The target was tryparedoxin from Trypanosoma brucei brucei: MSGLAKYLPGATNLLSKSGEVSLGSLVGKTVFLYFSASWCPPCRGFTPVLAEFYEKHHVAKNFEVVLISWDENESDFHDYYGKMPWLALPFDQRSTVSELGKTFGVESIPTLITINADTGAIIGTQARTRVIEDPDGANFPWPN

The starting binder was a nanobody, numbered sequentially along its chain: EVQLVESGGGLVQAGGSLRLFCAASGFTISSQAMAWLRQAPGKRREWVAMITRDGSTTYADSVKDRFTISRDNAKNTVSLQMNSLKPEDTAIYFCAAGRYYASTDYMLIAHWGQGTQVTVSS

Backbone model:
């Protein structure tokens, strides 16, 4: 049982570039919940930076990113997610987005919340800044 | 390119008034919800006031009836009129822009100002 399941409705599956995956696919991983939106200019600027870090490091450092998009229009969601290499909360989960924002205290975007996928424990809340400051991930996973 | 710049902060005696201004550049505020937040020494940043793009306003209980948020889309500015100031209003005040989600009553911020200091002496 994934430790992320306590934050999500029942049998929630995630989008991937190759179809849907279960939360079980995250066992043993560090997970970054990426709160973002296509309408957010700082988010559009940060997404390529995060993508570069992900491509360089996600295998060796055993982490995954899950987009939590605040987009309200389905085509905007898919256009934005289409530019990303990681996973996403499906568009049909729009009510879950605000619940996650409240649970993790997300006031602004872009925000990365770092979670232990097995326990659901919050590892850190500053990863957005750390990806920029530590692009080689020397201090990954940047605990609080 | 995109900036929010606050002004109008300063030192004021308890019971006094100040008016803060926030000027936006690089975007137009007409499509945005606008907010003021504040951070007192040693405290977390807290919500003060929000104004939706259609002019609806919301205030923290601690400032209700003393503070008024206004927007001027033609000048691309937001202001905060602060009356009956108390020492506990001492803080750095930040202007913010983002989107308000009415169905969930959730304000999400995309842009922050650098802040302006307000100090209220007793």
């Amino acid at each position: 049982m994934s430790g992320l399941a306590k934050y999500l409705p029942g049998a929630t599956n995630l989008l991937s570039k190759s179809g849907e995956v279960s939360l079980g696919s995250l066992v043993g991983k560090t997970v970054f919940l990426y709160f973002s939106a296509s309408w957010c200019p700082p988010c559009r600027g940060f997404t390529p930076v995060l993508a570069e870090f992900y491509e360089k490091h996600h295998v060796a450092k055993n982490f995954e990113v899950v987009l939590i998009s605040w987009d309200e229009n389905e085509s905007d969601f898919h256009d934005y997610y289409g530019k990303m290499p990681w996973l996403a909360l499906p568009f049909d989960q729009r009510s879950t987005v605000s619940e996650l924002g409240k649970t993790f205290g997300v006031e602004s975007i872009p925000t990365l919340i770092t979670i232990n996928a097995d326990t659901g424990a919050i590892i850190g809340t500053q990863a957005r800044t750390r990806v920029i400051e530590d692009p080689d991930g020397a201090n990954f996973p940047w605990p609080n | 390119e995109v900036q929010l710049v606050e002004s109008g902060g300063g030192l004021v005696q308890a019971g006094g008034s100040l008016r803060l201004f926030c000027a936006a550049s690089g975007f137009t505020i007409s499509s945005q919800a606008m907010a003021w937040l504040r951070q007192a020494p040693g405290k977390r940043r807290e919500w003060v006031a929000m104004i939706t793009r259609d002019g609806s306003t919301t205030y923290a209980d601690s400032v209700k009836d003393r503070f008024t948020i206004s927007r001027d889309n033609a000048k691309n500015t937001v202001s905060l009129q602060m009356n009956s100031l108390k020492p506990e209003d001492t803080a750095i005040y930040f202007c913010a822009a983002g989107r308000y989600y009415a169905s969930t009553d959730y304000m999400l911020i995309a842009h922050w100002g650098q802040g302006t200091q307000v100090t209220v002496s007793s």

All structures and effects on binding were computed rather than measured.

In the first step, Tyr106→Glu/Ile109→Tyr in the binder was expected to lower affinity for the target sharply. Both positions lay in the CDR3 loop. Tyr106 had rested against the target's Trp70, Gly101 and Lys102 and hydrogen-bonded to the backbone of its Gly101 and Val106, while the binder's Ile109 had paired backbone to backbone with the target's Glu107 and Ile109. No reliable complex emerged for the variant. A carboxylate was plausibly a poor substitute for a packed ring, though either change could have been responsible.

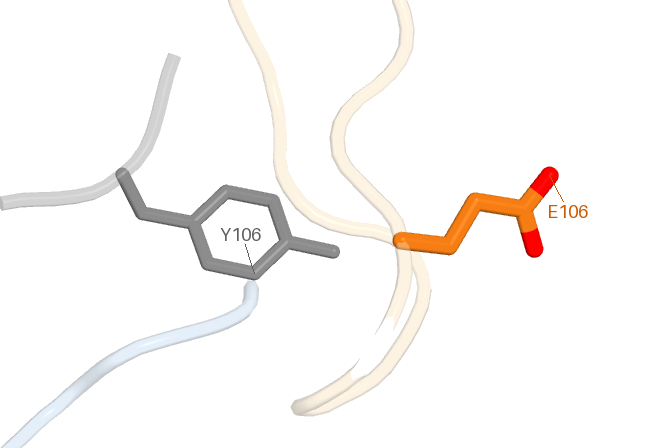
Tyr106→Glu, with the old binder laid onto the new pose, the old side chain gray and the new one orange; target residues, blue elsewhere, are too distant to be drawn. The close-ups each come from a single predicted structure, whose polar contacts are dashed; the text counts only contacts that most of the models share.

Within the binder, the Ile109→Tyr/Ala110→Ile change greatly decreased predicted affinity. The small Ala110 had sat against the target's Cys40, next to the backbone pairing made by position 109. Two bulkier side chains may have crowded that pairing, but the variant's placement was too uncertain to show it.

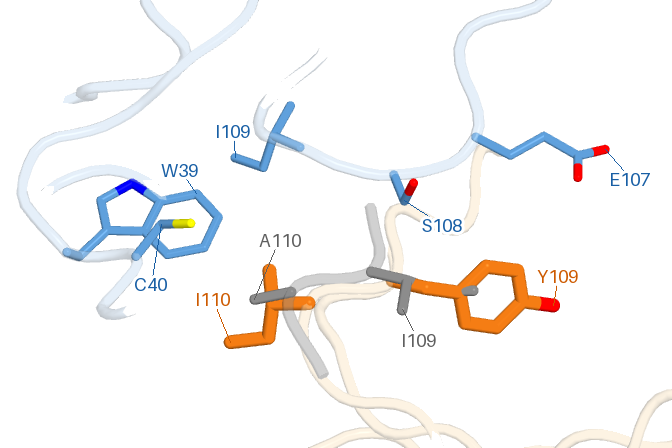
Ile109→Tyr/Ala110→Ile, with target Trp39, Cys40 and Glu107 to Ile109.

Tyr101→Met/Tyr106→Trp probably left the binder holding the target less tightly, according to the prediction. Tyr101, also in CDR3, had lain against the target's Trp39, Trp70 and Glu72, with hydrogen bonds to Trp39 and the Trp70 backbone. Methionine still reached Trp70 and Glu72 but lost Trp39 and the hydrogen bonds. Trp106 traded all the former tyrosine's partners for the target's Glu107, and contacts shifted elsewhere too. Both sites seemed to suit a ring tipped with a hydroxyl better than hydrophobic bulk.

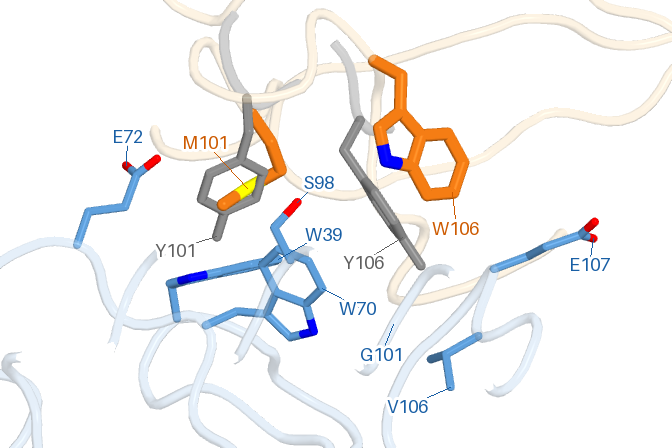
Tyr101→Met/Tyr106→Trp, with target residues including Trp39, Trp70, Glu72 and Glu107.

Given Arg99→Ile/Tyr106→Gln/Leu108→Tyr, the binder was predicted to bind far worse. In CDR3, Arg99 had leaned on the target's Trp39, and Leu108 had nestled among its Trp39, Trp70, Ser108 and Ile109. Tyrosine may have been too large for the leucine's niche, but with three contact residues replaced and no dependable complex, the cause stayed open.

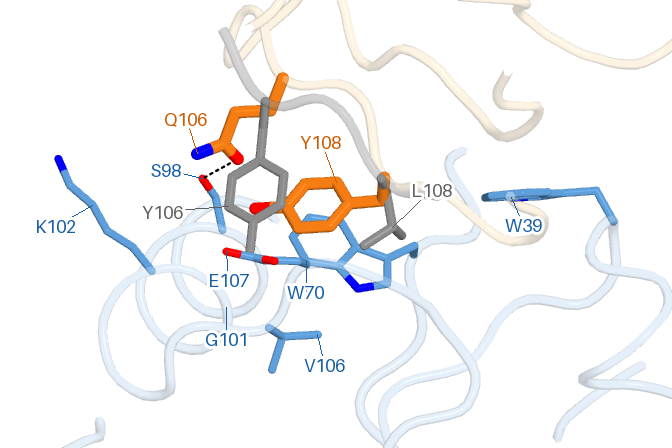
Tyr106→Gln/Leu108→Tyr, with target residues including Trp39, Trp70, Gly101 and Val106.

Tyr101→His/Leu108→Phe in the binder was expected to lower affinity greatly. The variant could not be placed with confidence. Histidine may have been too short to reproduce the tyrosine's hydrogen bonds, and phenylalanine too broad and rigid to fit against the target's two tryptophans as leucine had.

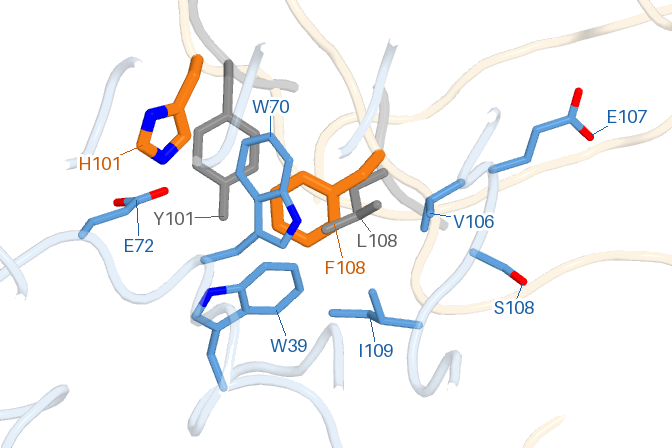
Tyr101→His/Leu108→Phe, with target residues including Trp39, Trp70 and Glu72.

The binder's Tyr106→Met/Ile109→Asn change steeply decreased its computed affinity. No trustworthy arrangement was found. Methionine lacked the hydroxyl with which tyrosine could bond to the target's backbone, and asparagine, less inclined than isoleucine to an extended conformation, may have unsettled the backbone pairing.

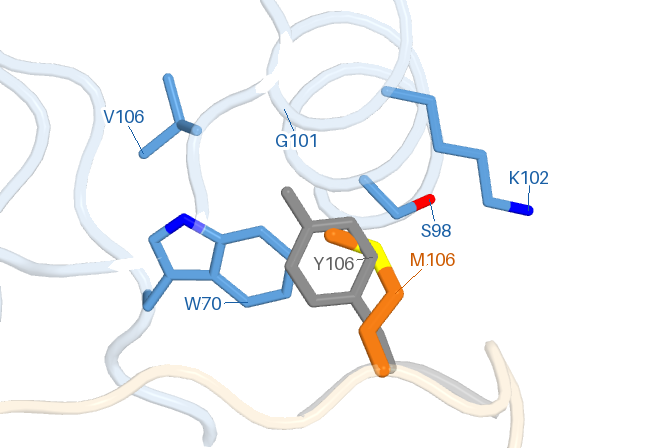
Tyr106→Met, with target Trp70, Ser98, Gly101, Lys102 and Val106.

As modelled, Leu108→Asn/Ala110→Met left the binder attached much less tightly. Its position on the target became uncertain. A polar amide would be costly to bury between the target's tryptophans, although the longer side chain at 110 could also have contributed.

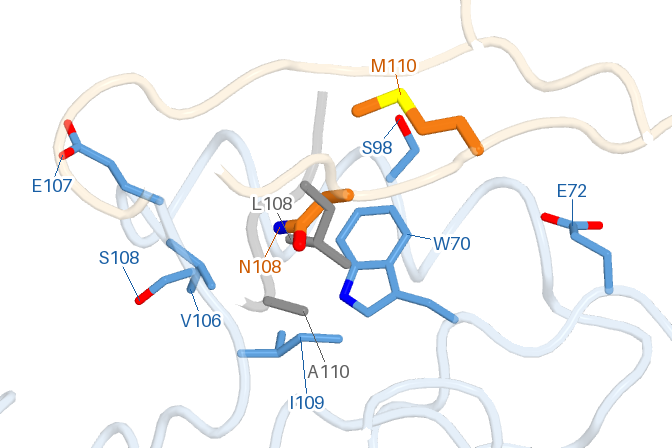
Leu108→Asn/Ala110→Met, with target residues including Trp70, Ser108 and Ile109.

With Thr104→Ile/Met107→Leu in CDR3, the binder was expected to bind worse. Position 104 moved from the target's Ser98 to its Trp70, while 107 only grazed the target's Glu107 with either side chain. The binder's Arg45 gained a salt bridge to that glutamate, but Tyr106 lost its hold on the target's Gly101, and the binder's Ile109 left the target's Ser108. These losses apparently outweighed the gains.

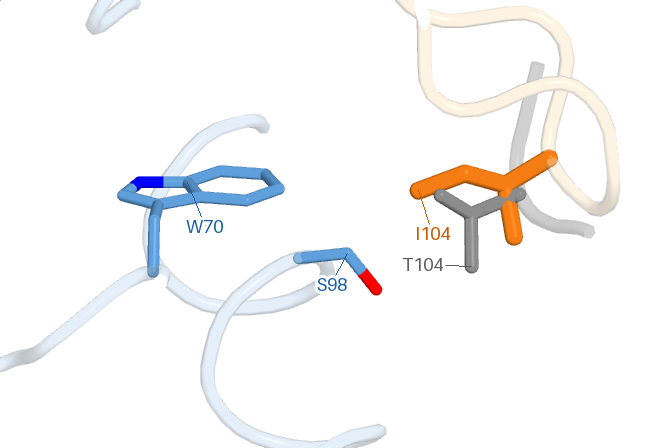
Thr104→Ile, with target Trp70 and Ser98.

Arg53→Lys/Ala102→Glu/Met107→Leu in the binder was expected to leave affinity roughly intact. Neither position 53 in CDR2 nor 102 in CDR3 made lasting contact, and 107 stayed peripheral, which probably explained the tolerance. The binder's Arg99 gained a salt bridge to the target's Glu72, while its framework Trp112 lost the target's Ser108. The starting design remained the running best.

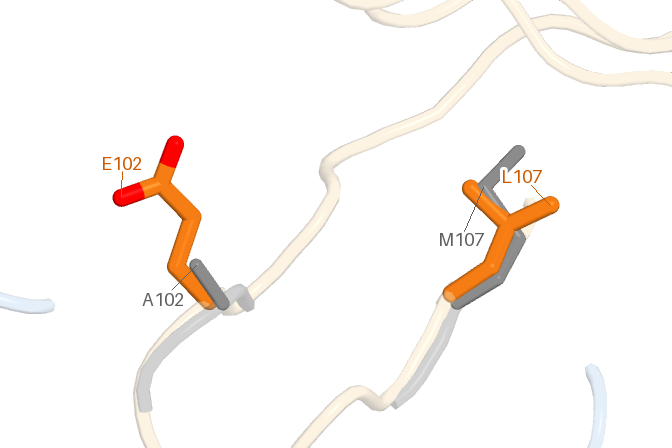
Ala102→Glu/Met107→Leu, with no target residue near enough to be drawn.

Within the binder, Tyr106→Met/Ile109→Arg/Ala110→Ile greatly decreased predicted affinity. The step removed the ring beside the target's Trp70 and altered the backbone-paired segment at once. Without a credible complex, those effects could not be separated.

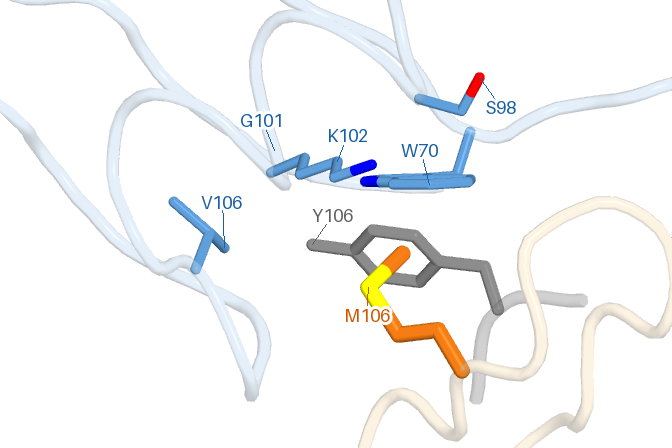
Tyr106→Met, shown with target residues including Trp70, Gly101 and Lys102.

Ser103→Asp/Thr104→Ile/Ala110→Trp was predicted to leave the binder gripping the target more tightly, and this design became the running best. Where alanine had met the target's Cys40, Trp110 lay against its Pro41 and Pro42, taking over from the binder's His111. Proline rings pack well on a broad aromatic face, making this a plausible source of the gain. Ile104 also reached the target's Trp70, the previously free position 103 brushed its Arg94, and the binder's Arg45 and Arg99 formed salt bridges to the target's Glu107 and Glu72, respectively. No single change could be credited.

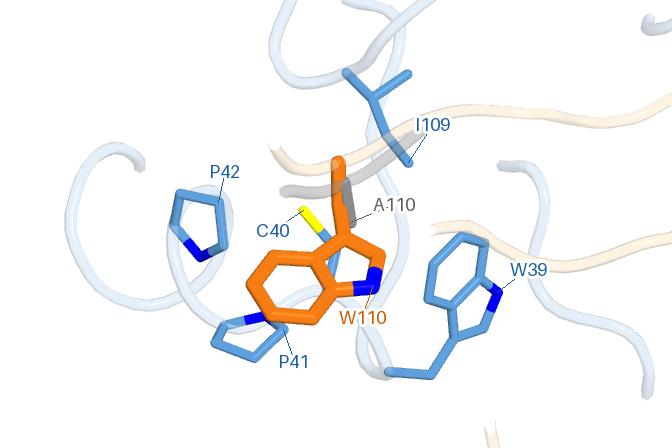
Ala110→Trp, with target residues including Cys40, Pro41 and Pro42.

Leu108→Ile/Trp110→Ala in the binder was expected to lower affinity far below that of the new running best. Ile108 kept the leucine's partners and added the target's Val106 and Glu107, but Ala110 fell back from the prolines to the target's Trp39 and Cys40. The binder's Tyr101 lost Trp39, and its Arg45 lost the salt bridge. Wider contact at 108 evidently did not rescue the design.

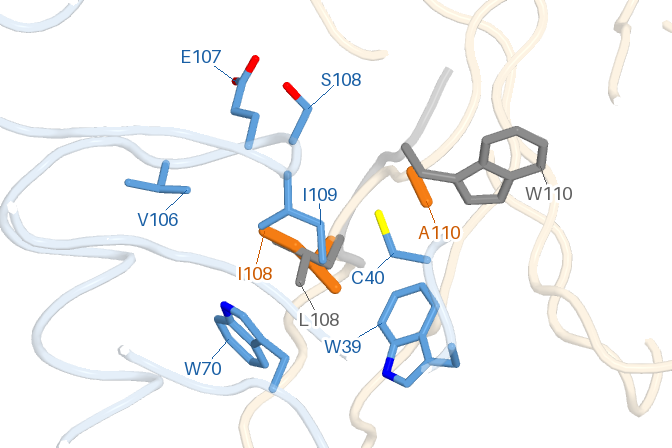
Leu108→Ile/Trp110→Ala, with target Trp39, Cys40, Trp70 and Val106 to Ile109.

The binder's Ser31→Asn/Ile104→Ser/Trp110→Ala change sharply decreased its modelled affinity. Position 31 in CDR1 made no lasting contact either way, and Ser104 exchanged the target's Trp70 for hydrogen bonds with its Ser98 and Lys102. Again position 110 left the prolines, Tyr101 lost the target's Trp39 and the Arg45 salt bridge broke. The repeated pattern suggested that Trp110 also helped to seat other parts of the interface, though neither step isolated it.

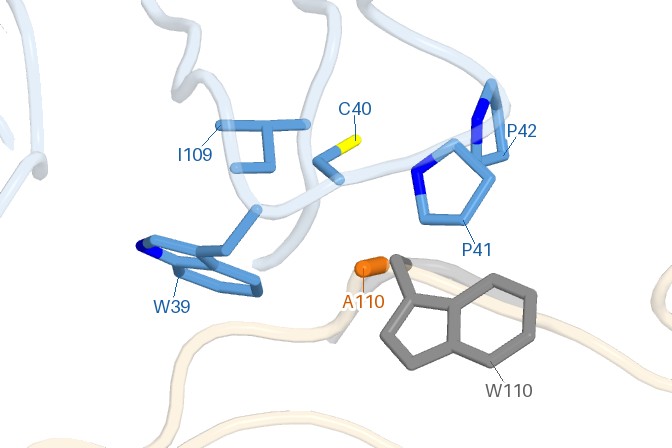
Trp110→Ala, with target Trp39 to Pro42 and Ile109.

Given Gln32→Tyr/Asp105→Gly, the binder was predicted to bind better, and both changes were carried forward. Gln32 in CDR1 had made no stable contact, whereas the longer tyrosine hydrogen-bonded to the backbone of the target's Trp39. Position 105 had no regular partner before or after. The new bond was the visible explanation, but glycine may also have eased the bend of CDR3.

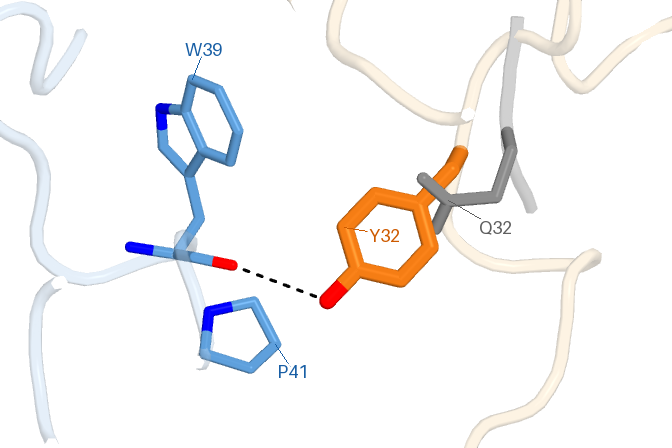
Gln32→Tyr, with target Trp39 and Pro41.

Tyr32→Met/Ile109→Trp in the binder was expected to lower affinity. Methionine lost the hydrogen bond and only skimmed the target's Trp39. Trp109 preserved the backbone pairing, but both it and Leu108 lost contact with the target's Ser108. Gains elsewhere, including Tyr106 returning to the target's Gly101, apparently did not compensate.

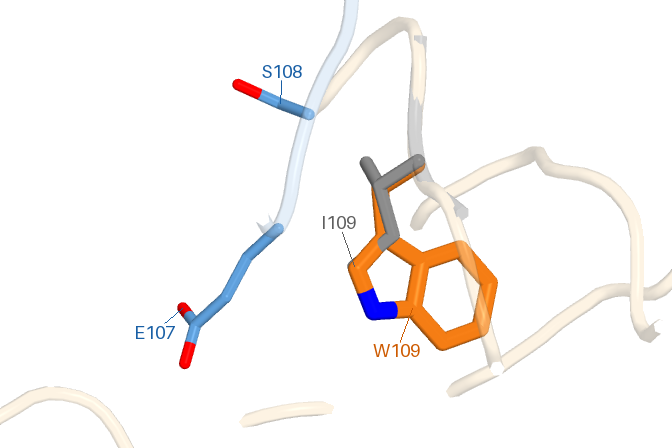
Ile109→Trp, with target Glu107 and Ser108.

Within the binder, the Thr58→Asn/Met107→Leu change increased predicted affinity and joined the running best. Position 58 in CDR2 made no persistent contact, and leucine grazed the target's Glu107 as methionine had, so direct contacts did not explain the result. The neighbouring Tyr106 recovered its packing and hydrogen bond with the target's Gly101, suggesting an indirect effect. Leu107 had appeared in two earlier steps without a gain, so any benefit from it may have depended on context.

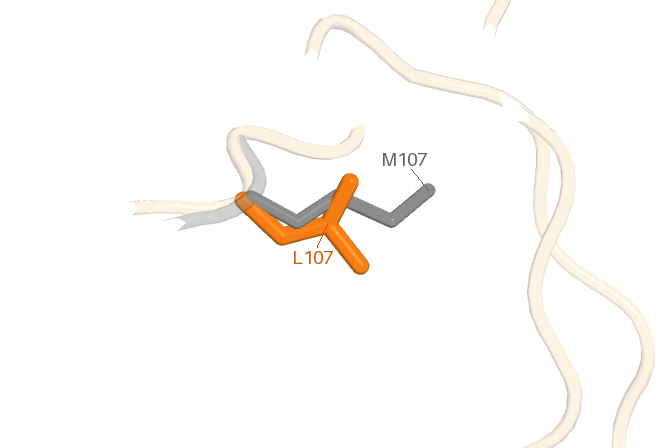
Met107→Leu, with no target residue close enough to appear.

By prediction, Arg99→Leu/Tyr106→Glu/Leu107→Tyr left the binder bound far less tightly. No convincing complex was obtained. Leucine could not keep the arginine's salt bridge to the target's Glu72, and glutamate again replaced a ring beside the target's Trp70 with a charge; both were plausible causes.

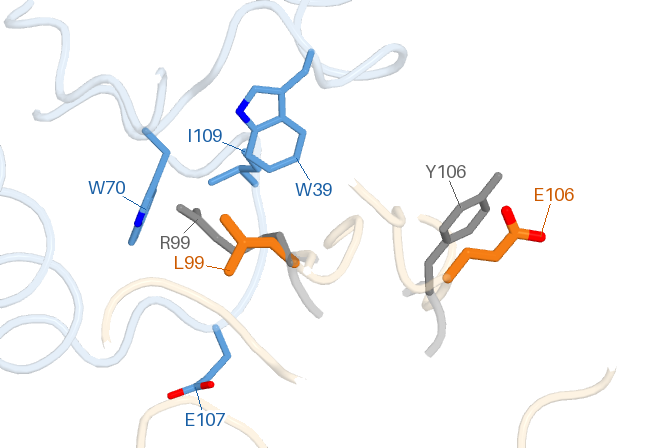
Arg99→Leu/Tyr106→Glu, with the old binder laid onto the new pose beside target Trp39, Trp70, Glu107 and Ile109.

With Tyr101→Lys/Trp110→Phe, the binder was expected to bind much worse. Both old rings had touched the target's Trp39, which Trp110 by then covered along with the prolines. Lysine offered no aromatic face and phenylalanine a smaller one, though the new geometry was too doubtful to apportion the loss.

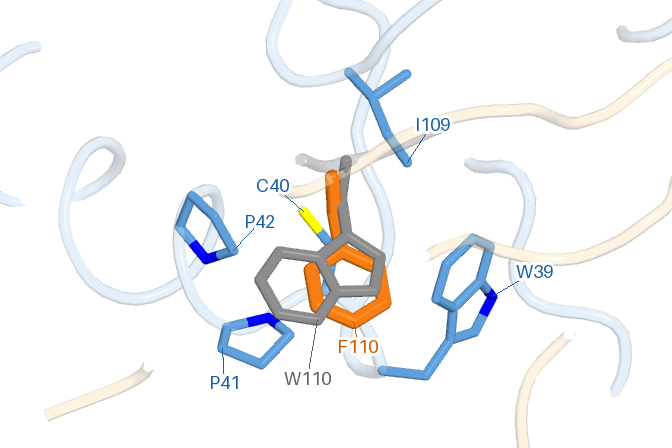
Trp110→Phe, with target residues including Trp39, Pro41 and Pro42.

Tyr32→Trp/Trp110→Leu in the binder was expected to lower affinity severely. The variant had no well-defined place on the target. Losing the hydroxyl at 32 and the flat ring at 110 may have loosened two holds on the target's stretch from Trp39 to Pro42.

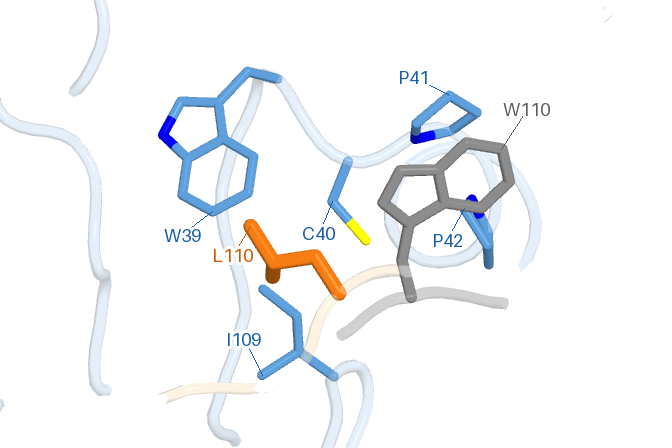
Trp110→Leu, with target Trp39, Cys40, Pro41, Pro42 and Ile109.

The overall best design carried Gln32→Tyr/Thr58→Asn/Ser103→Asp/Thr104→Ile/Asp105→Gly/Met107→Leu/Ala110→Trp. Its interface was modelled with confidence, and it was predicted to bind far better than the start.

Its sequence was: EVQLVESGGGLVQAGGSLRLFCAASGFTISSYAMAWLRQAPGKRREWVAMITRDGSTNYADSVKDRFTISRDNAKNTVSLQMNSLKPEDTAIYFCAAGRYYADIGYLLIWHWGQGTQVTVSS

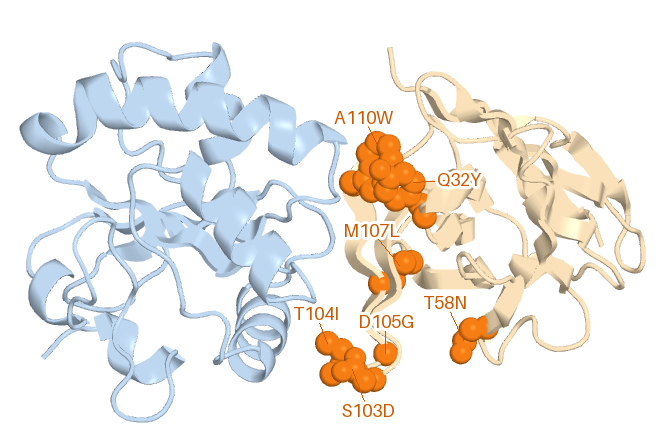
The final complex, with the target pale blue, the binder pale orange and the side chains that differ from the start as orange spheres.

The predictions favored a binder whose CDR3 gathered around the target's Trp39 and Trp70. Tyrosines at binder positions 101 and 106 combined ring packing with hydrogen bonds, leucine at 108 fitted against both tryptophans, and isoleucine at 109 accompanied the backbone pairing. Around that core, the preferred design had a broad tryptophan at 110 over the target's Pro41 and Pro42, a tyrosine at 32 reaching the Trp39 backbone, an arginine at 99 pairing with the target's Glu72, and a hydrophobic isoleucine at 104 beside Trp70.

The predictions disfavored every combination that replaced the binder's Tyr101, Tyr106, Leu108 or Ile109, even with similar residues, and every one that shrank Trp110 or replaced Tyr32. Because changes always came in groups, these individual preferences remained inferences. The predicted gains came from keeping the core intact and varying the residues at its edges and beyond.